The target is ribosome-recycling factor from Chloroflexota.

Target sequence: MSGTVEERMGRAVEAFGKDLGGFRTGRASASLVEHITVDHYGAKTPLNQMAGISVPENTLLVVQPWDPSAIPAIEKALNNAQLGMTPAVDGNIIRLRVPSMTEERRKDLVKQMGKRTEEARIEIRSARRDEQEAIKKLEKNKEIGEDDARRRLEALQKATDAKTAEIDRMAASKEREVLEG

Starting binder sequence: GSEEVEEQIAALRRGVQEVRANGGEKNDEFKEVAGQVLRLLMALARRAADGDEEADRQANRVWLLLLQLYQ

Computed backbone of the complex, before any changes:
């Protein structure tokens, strides 16, 4: 059938994966700050064009300006960006700590993520239900034989199980990232 | 549009600040703000996955709000 049930289920898995991309973990990444513009002597320059940005630890960003005289301007720009990270100047570098969650808070967030995971499972089950009804209608109308209907229902269950397992694996992987980060 | 998203982010930032000022307890206000932050985060993440660079930067900012809320 056009727009096969497997394609519909695949789209549900893909959409779930995109939503999980929003959970960026508690890890530091240059992408958090690299585009912040810094006003230094009237020139607005992206941070990554005036400083090295490194991530020496999971929760630590280090900004090393090529010109140390830019440190006050960079600190001001970082504060104005309202990142929830307080710049700490240490000699010729600026350190930024990504906010962290307690273990209890991480478990609570994982519980909230679980709501979206269940929605994805429901989408898979809904696709299976609709296709099962379509197959049974074709058999009732004698458009396909009993053996053909049985084969299609078996294939449907196999696809459903595979896509559900994929959702479960994706969820477990992201939940681990949140709990360990 | 973009202005609507920026207004949403600003409103959520105020909500997070209010929850934190009240001690961050997991009451109805916390749950409401957390749900709103999560919904916006996932909507932006989906746009970012489709190549929207502005949505990607906005998702980073909303993710940091979520961290502050859950801090």
């Amino acid at each position: 059938m056009s727009g096969t049930v497997e394609e519909r289920m695949g789209r549900a898995v893909e959409a779930f994966g995109k939503d999980l991309g929003g959970f960026r973990t508690g890890r530091a990444s240059a992408s958090l700050v690299e585009h912040i513009t810094v006003d230094h002597y009237g020139a607005k320059t992206p941070l990554n064009q005036m400083a090295g940005i490194s991530v020496p630890e999971n929760t630590l960003l280090v900004v090393q300006p090529w010109d140390p005289s830019a440190i006050p301007a960079i600190e001001k720009a970082l504060n104005n960006a309202q990142l929830g990270m307080t710049p700490a100047v240490d000699g010729n570098i600026i350190r930024l700590r990504v906010p962290s969650m307690t273990e209890e808070r991480r478990k609570d967030l994982v519980k909230q993520m679980g709501k979206r995971t269940e929605e994805a499972r429901i989408e898979i089950r809904s696709a299976r239900r609709d296709e099962q009804e379509a197959i049974k209608k074709l058999e009732k109308n004698k458009e396909i034989g009993e053996d053909d209907a049985r084969r299609r229902l078996e294939a449907l269950q196999k696809a459903t199980d595979a896509k559900t397992a994929e959702i479960d694996r994706m969820a477990a992987s992201k939940e681990r990232e949140v709990l360990e980060g | 549009g973009s202005e609507e998203v920026e207004e949403q982010i600003a409103a959520l930032r105020r909500g997070v600040q209010e929850v934190r000022a009240n001690g961050g307890e997991k009451n109805d206000e916390f749950k409401e703000v957390a749900g709103q932050v999560l919904r916006l985060l996932m909507a932006l993440a989906r746009r970012a996955a489709d190549g929207d660079e502005e949505a990607d930067r906005q998702a980073n900012r909303v993710w940091l709000l979520l961290l502050q809320l859950y801090q």

All the structures and binding effects described here come from computation, and none has been measured.

What happens when the binder takes L41I in helix 2, with L66F and Q68Y in helix 3? The original residues rest against the target's G22, L109 and G84, respectively. The result is a large predicted loss. I41 and F66 keep the same partners, but Y68 only grazes the target, and the binder's Y70 loses the target's L109. The new rings may fit poorly, though no edit is isolated.

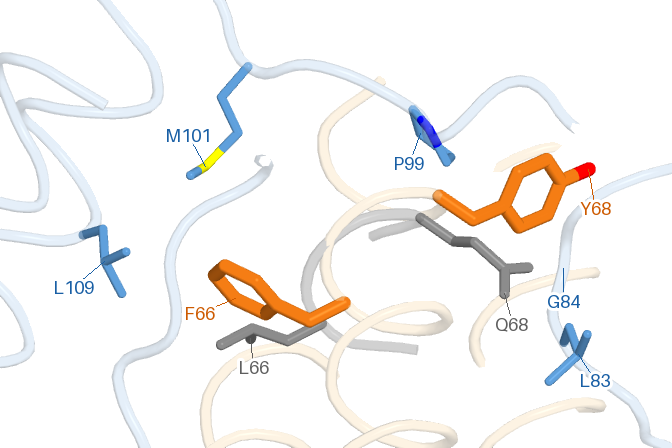
Q68Y and L66F near the target's G84, P99 and L109, with old side chains in gray, new ones in orange and target residues in blue. Only one of the repeated predictions is pictured each time, with dashes for its possible hydrogen bonds; the text counts only contacts that most of the models share.

How does the starting binder respond to R57H, N60D and Q71E? In helix 3, R57 touches the target's H35, while N60 hydrogen-bonds to its R24 and S31 backbone. The terminal Q71 skims the target around P99. The set is predicted to be neutral and is not kept. D60 and E71 form salt bridges with the target's R24 and R97, perhaps offset by lost hydrogen bonds to its S31 and R105.

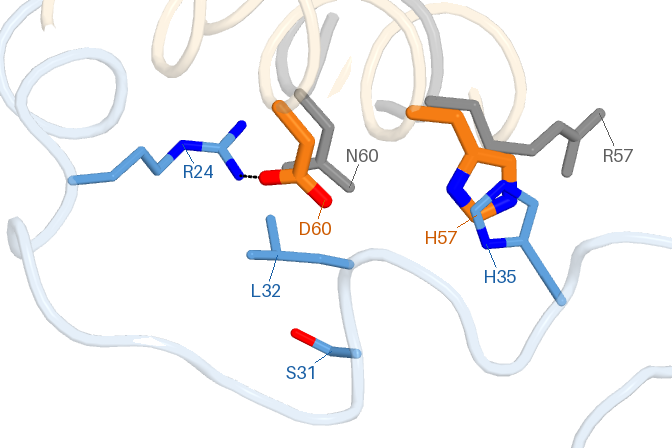
N60D and R57H with the target's R24, S31, L32 and H35.

What about R13K, M42L, D50I and R57K? R13 in helix 1 meets the target's Q82, and R57 its H35. In helix 2, M42 lies across the target's D19, F23 and R116, and D50 pairs with its K18. These edits are predicted to diminish binding. Both new lysines find polar partners, but L42 no longer reaches the target's F23 and I50 cannot form a salt bridge. Either loss could be responsible.

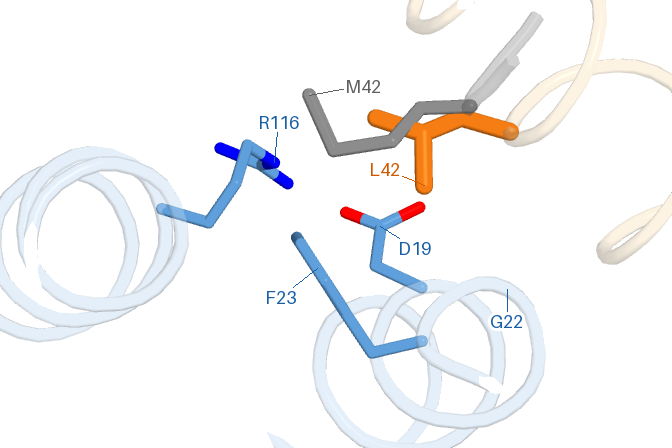
M42L among the target's D19, G22, F23 and R116.

How do A49P and Y70F fare together? A49 in helix 2 touches the target's K18, and Y70 in helix 3 spans its M101, R105, D108 and L109. The modelled interface deteriorates sharply. F70 retains all those neighbors, whereas P49 has no lasting contact. Proline lacks the backbone hydrogen-bond donor a helix needs, making it the likelier cause.

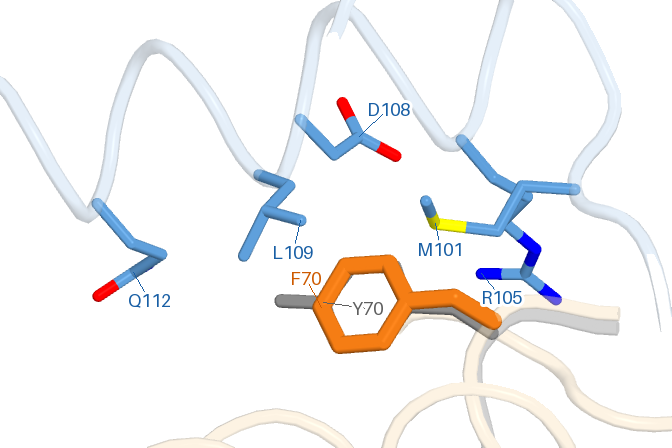
Y70F beside the target's M101, R105, D108 and L109.

What comes of R46K and A48G, both in helix 2? R46 forms a salt bridge with the target's D19 and touches its A15 and K18, while A48 just brushes its R24. This variant is a far poorer predicted binder, with no reliable placement on the target. Lysine keeps the charge but lacks arginine's broad hydrogen-bonding group, and glycine may loosen the helix.

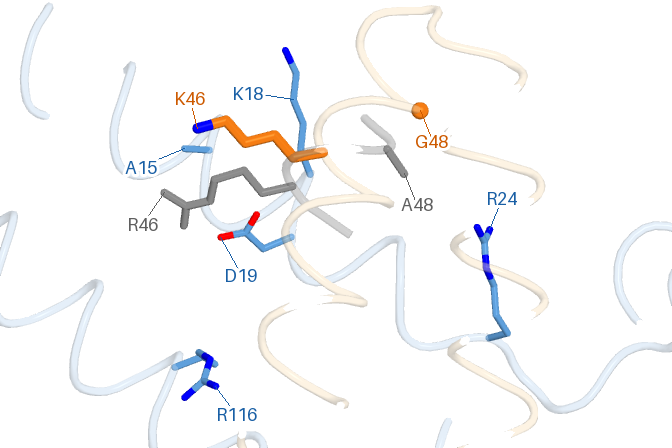
R46K and A48G with the target's K18, D19 and R24.

Where do L64M and L66N lead? These helix 3 leucines contact the target's L83 and L109, respectively. The pair is predicted to be deleterious. M64 finds the target's L32 and M85, but N66 hardly reaches its L109, and the binder's loop loses bonds to the target's R105 and D108. A polar amide is probably a poor match for a leucine surface.

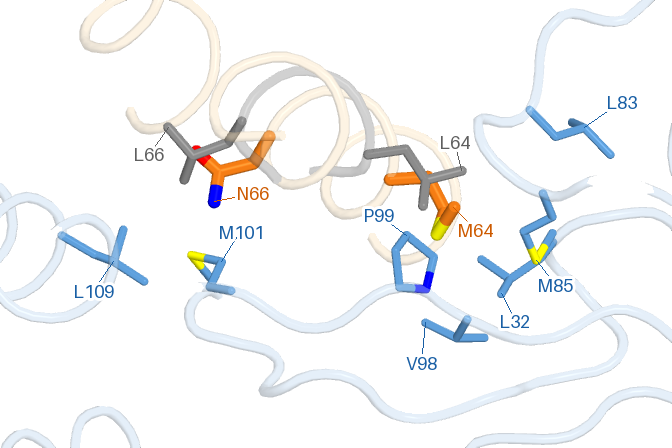
L64M and L66N near the target's L32, L83, M85 and L109.

What is the effect of L41F, A49S and Q68H? The old residues sit against the target's G22, K18 and G84, in that order. Together they give a predicted loss, so the starting design remains the running best. F41 extends to the target's F23 and R24, but S49 and H68 make only faint contact. Weaker packing at those two positions may outweigh the ring's added reach.

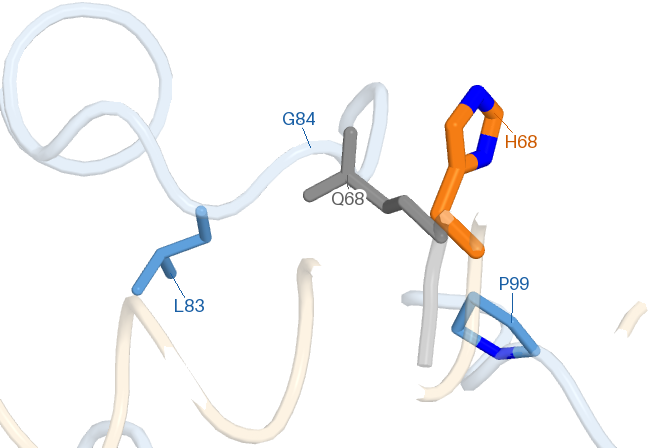
Q68H near the target's L83, G84 and P99.

And if Y70F comes with K26Q and F30Q? Y70 covers the target's M101, R105, D108 and L109. K26, in the binder's loop, pairs with that D108, and F30 in helix 2 grazes that R105. Predicted binding is about unchanged, and the edits are dropped. Q26 leaves the target and F70 covers less of it, while Q30 hydrogen-bonds to the target's R105. That F70 is tolerated here strengthens the suspicion against A49P.

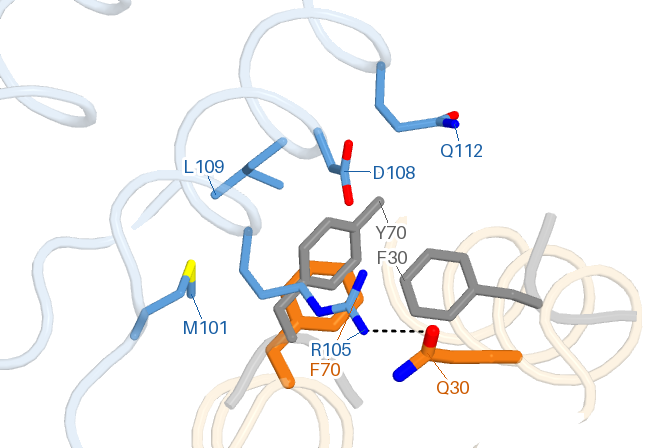
Y70F and F30Q with the target's M101, R105, D108 and L109.

What do L12V and A49G do? L12 in helix 1 has no persistent target contact, and A49 leans on the target's K18. The modelled interface improves, and this becomes the running best. V12 stays off the target and G49 scarcely meets it, so their own contacts offer no explanation. A small shift in fit may matter, since the binder's R46 and Y70 gain hydrogen bonds to the target's A15 backbone and D108.

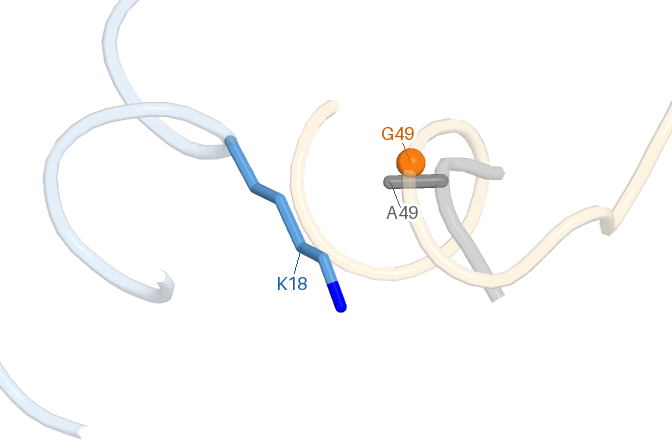
A49G beside the target's K18.

How does this design take L41I, R57Q and Q71R? The three positions currently touch the target's G22, H35 and P99, respectively. The variant is a poorer predicted binder. Each replacement keeps its partner, leaving the cause unclear. L41I has now appeared in two predicted losses, possibly because β-branched isoleucine suits a helix less well than leucine.

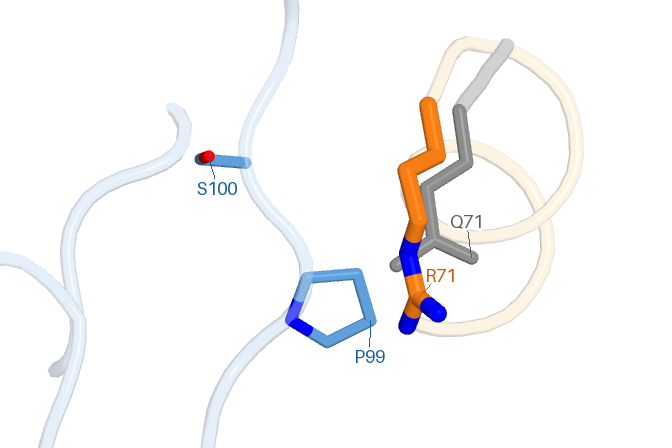
Q71R next to the target's P99 and S100.

What follows from A45I and D56Q? A45 in helix 2 sits against the target's D19, and D56 in helix 3 forms a salt bridge with its R24. A large loss is predicted, and the binder's position becomes uncertain. Isoleucine may be too bulky for the space alanine occupies, and glutamine gives up the charge that complements the target's arginine.

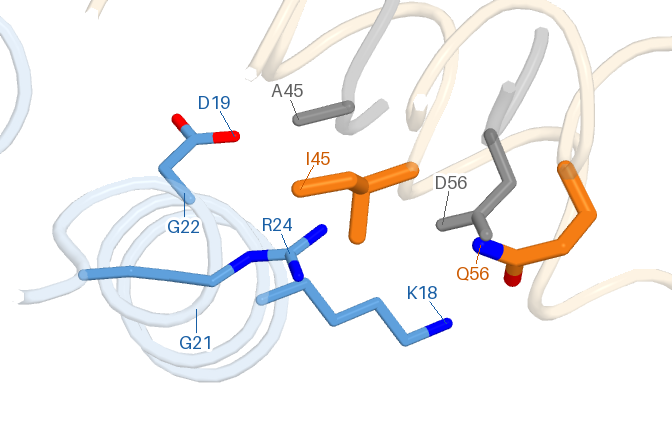
A45I and D56Q with the target's D19, G21, G22 and R24.

What if the edits are A45L, L66V and L67F? A45 faces the target's D19 and L66 its L109, while L67 in helix 3 nestles among its G26, P99 and M101. The set is predicted to be strongly deleterious, yielding no dependable model of the complex. Crowding at position 45 would fit both this step and the previous one, though the shorter V66 or larger F67 could also contribute.

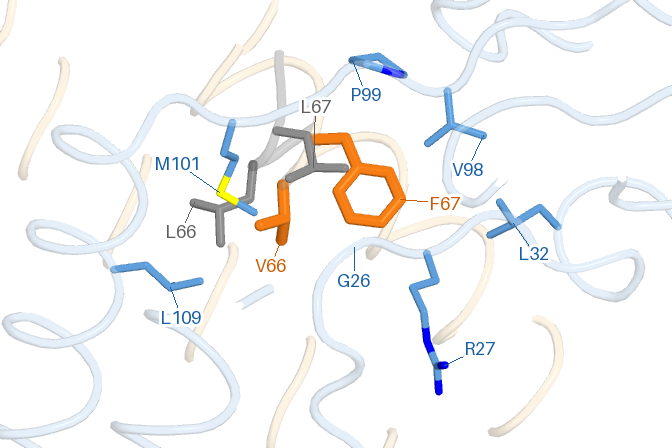
L67F and L66V near the target's G26, P99, M101 and L109.

How about F30I, W63L, Y70K and Q71M? W63 in helix 3 lies against the target's F23, R24, T25 and L109. F30 meets the target's R105, Y70 spans its M101 to L109 patch, and Q71 touches its P99. These edits are predicted to diminish binding greatly, and no trustworthy binding arrangement emerges. Removing three aromatic rings at once probably strips away too much packing surface.

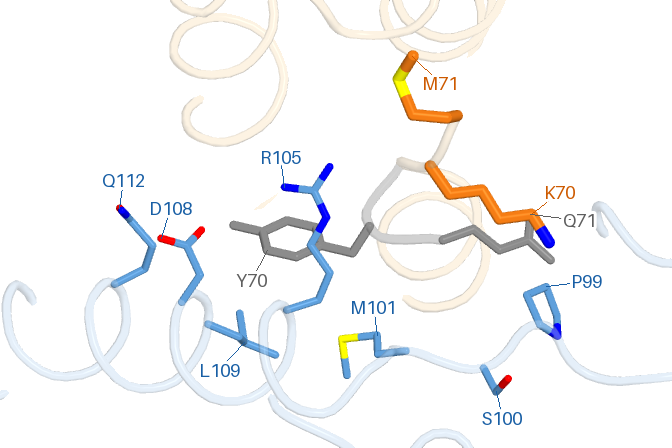
Y70K and Q71M, overlaid on the earlier design's pose, with the target's P99, M101, R105 and D108.

What do W63E and Q71G bring? W63 covers the target's F23 to T25 loop and L109, whereas Q71 touches only its P99. Again the predicted loss is large, with the docking unresolved. Glutamate puts a charge where a broad ring met largely nonpolar surface. Both steps that replace W63 suggest the tryptophan matters, although both also alter Q71.

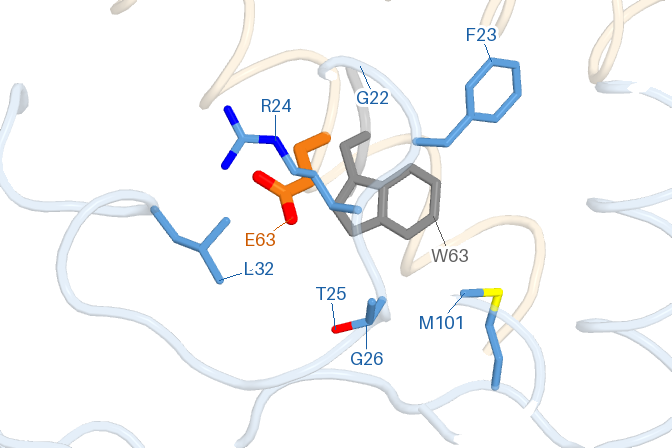
W63E with the target's F23, R24, T25 and G26.

What is the response to R13E, L38F, L41E and R61K? R13 touches the target's Q82, and R61 in helix 3 has no regular partner. In helix 2, L38 meets the target's F23 and Q112, and L41 its G22. This is a much poorer predicted binder that settles into no clear position. Burying E41 against the target could be costly, as could crowding from F38.

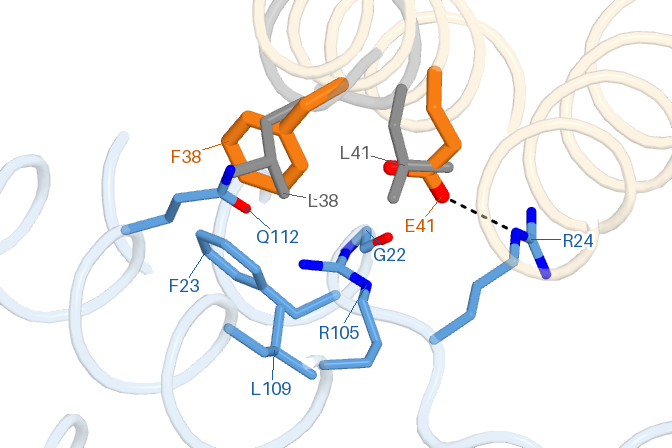
L38F and L41E near the target's G22, F23 and Q112.

What happens with M42F, G49A and N60D? M42 spans the target's D19, F23 and R116, G49 grazes its K18, and N60 hydrogen-bonds to its R24 and touches its L32. The combination is predicted to boost binding and becomes the running best. F42 keeps methionine's partners, and the restored A49 regains the target's K18. D60 forms a salt bridge with the target's R24 and a hydrogen bond with its S31. Charge pairing and aromatic packing may both help, but N60D earlier belonged to a neutral set, so it cannot be credited alone.

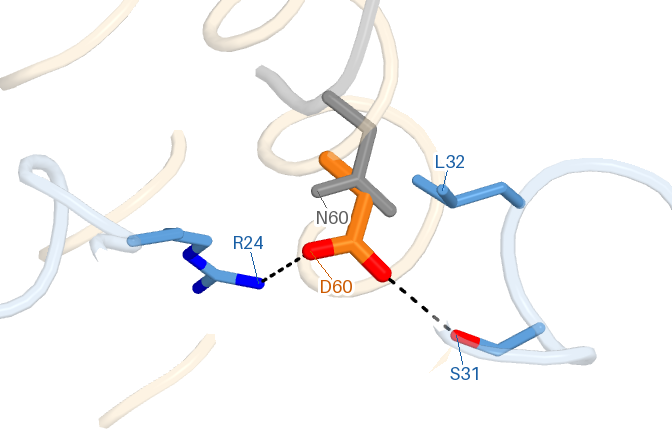
N60D with the target's R24, S31 and L32.

How does that design respond to K26P, K31D, G35D and L38A? K26 in the loop pairs with the target's D108. In helix 2, K31 makes no sustained contact, G35 skims the target's Q112, and L38 touches its F23 and Q112. The set is predicted to be beneficial and is carried forward as the running best. P26 and A38 make little contact and D31 has no steady partner, but D35 hydrogen-bonds to the target's Q112 and pairs with its K115. The binder's L41 now reaches the target's F23. The new polar bonds plausibly repay the lost salt bridge.

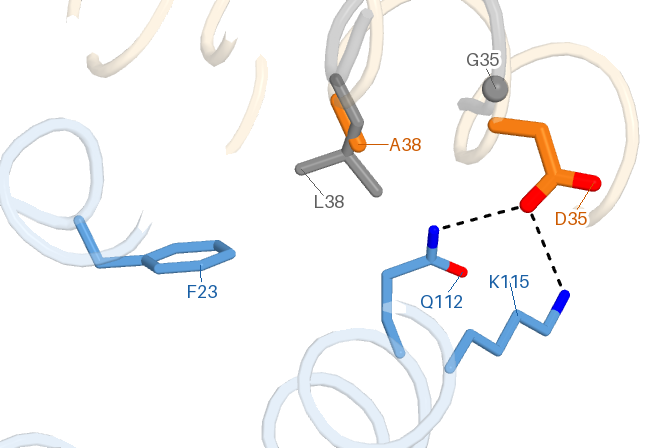
L38A and G35D with the target's F23, Q112 and K115.

Where do G24A, A34L, A59G and Y70R take it? The backbone of G24, in the loop, hydrogen-bonds to the target's R105. A34 in helix 2 and A59 in helix 3 lightly touch the target's Q112 and R24, and Y70 rests on its M101, D108 and L109. The modelled interface deteriorates markedly. L34 adds contacts and R70 pairs with the target's D108, but R70 leaves its M101 and L109, and A24 loses the backbone bond. A salt bridge may not replace that ring packing, and the loop may need glycine's flexibility.

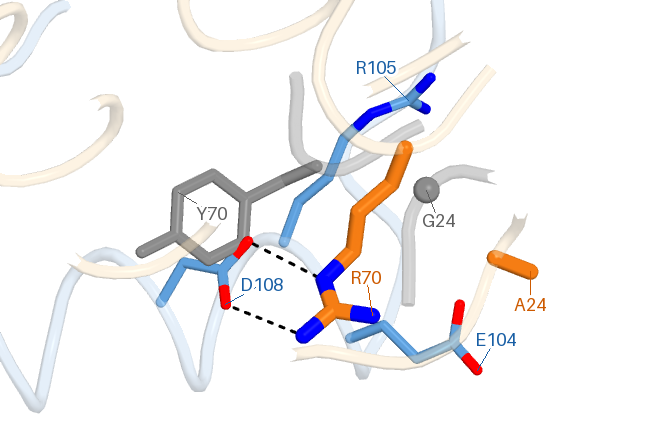
Y70R and G24A near the target's E104, R105 and D108, with the old binder overlaid on the new pose.

The overall best design carries L12V, K26P, K31D, G35D, L38A, M42F and N60D, with position 49 back at alanine. It is a far better predicted binder than the start, and its interface is modelled with confidence.

Final binder sequence: GSEEVEEQIAAVRRGVQEVRANGGEPNDEFDEVADQVARLLFALARRAADGDEEADRQADRVWLLLLQLYQ

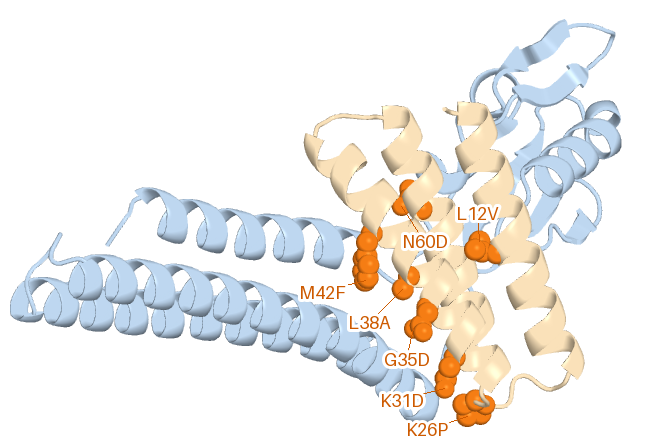
The whole final complex, with the target in pale blue, the binder in pale orange and side chains that differ from the start as orange spheres.

The edits always came in groups, so preferences at single positions are inferences. The predictions favor a nonpolar core around the target's F23, M101 and L109, covered by the binder's W63, leucines at 41, 66 and 67, phenylalanine or methionine at 42, and an aromatic ring at 70. The binder's L64 extends this core toward the target's L32 and M85.

Around that core, they favor complementary charges: the binder's D56 and D60 against the target's R24, D35 against its K115, D50 against its K18, and R46 against its D19. Small residues suit binder positions 45 and 49, and glycine at 24 preserves a backbone bond to the target's R105. The predictions argue against bulk at 45, proline within helix 2, rings at 68, and polar or charged replacements in the core, even when these offer a new salt bridge.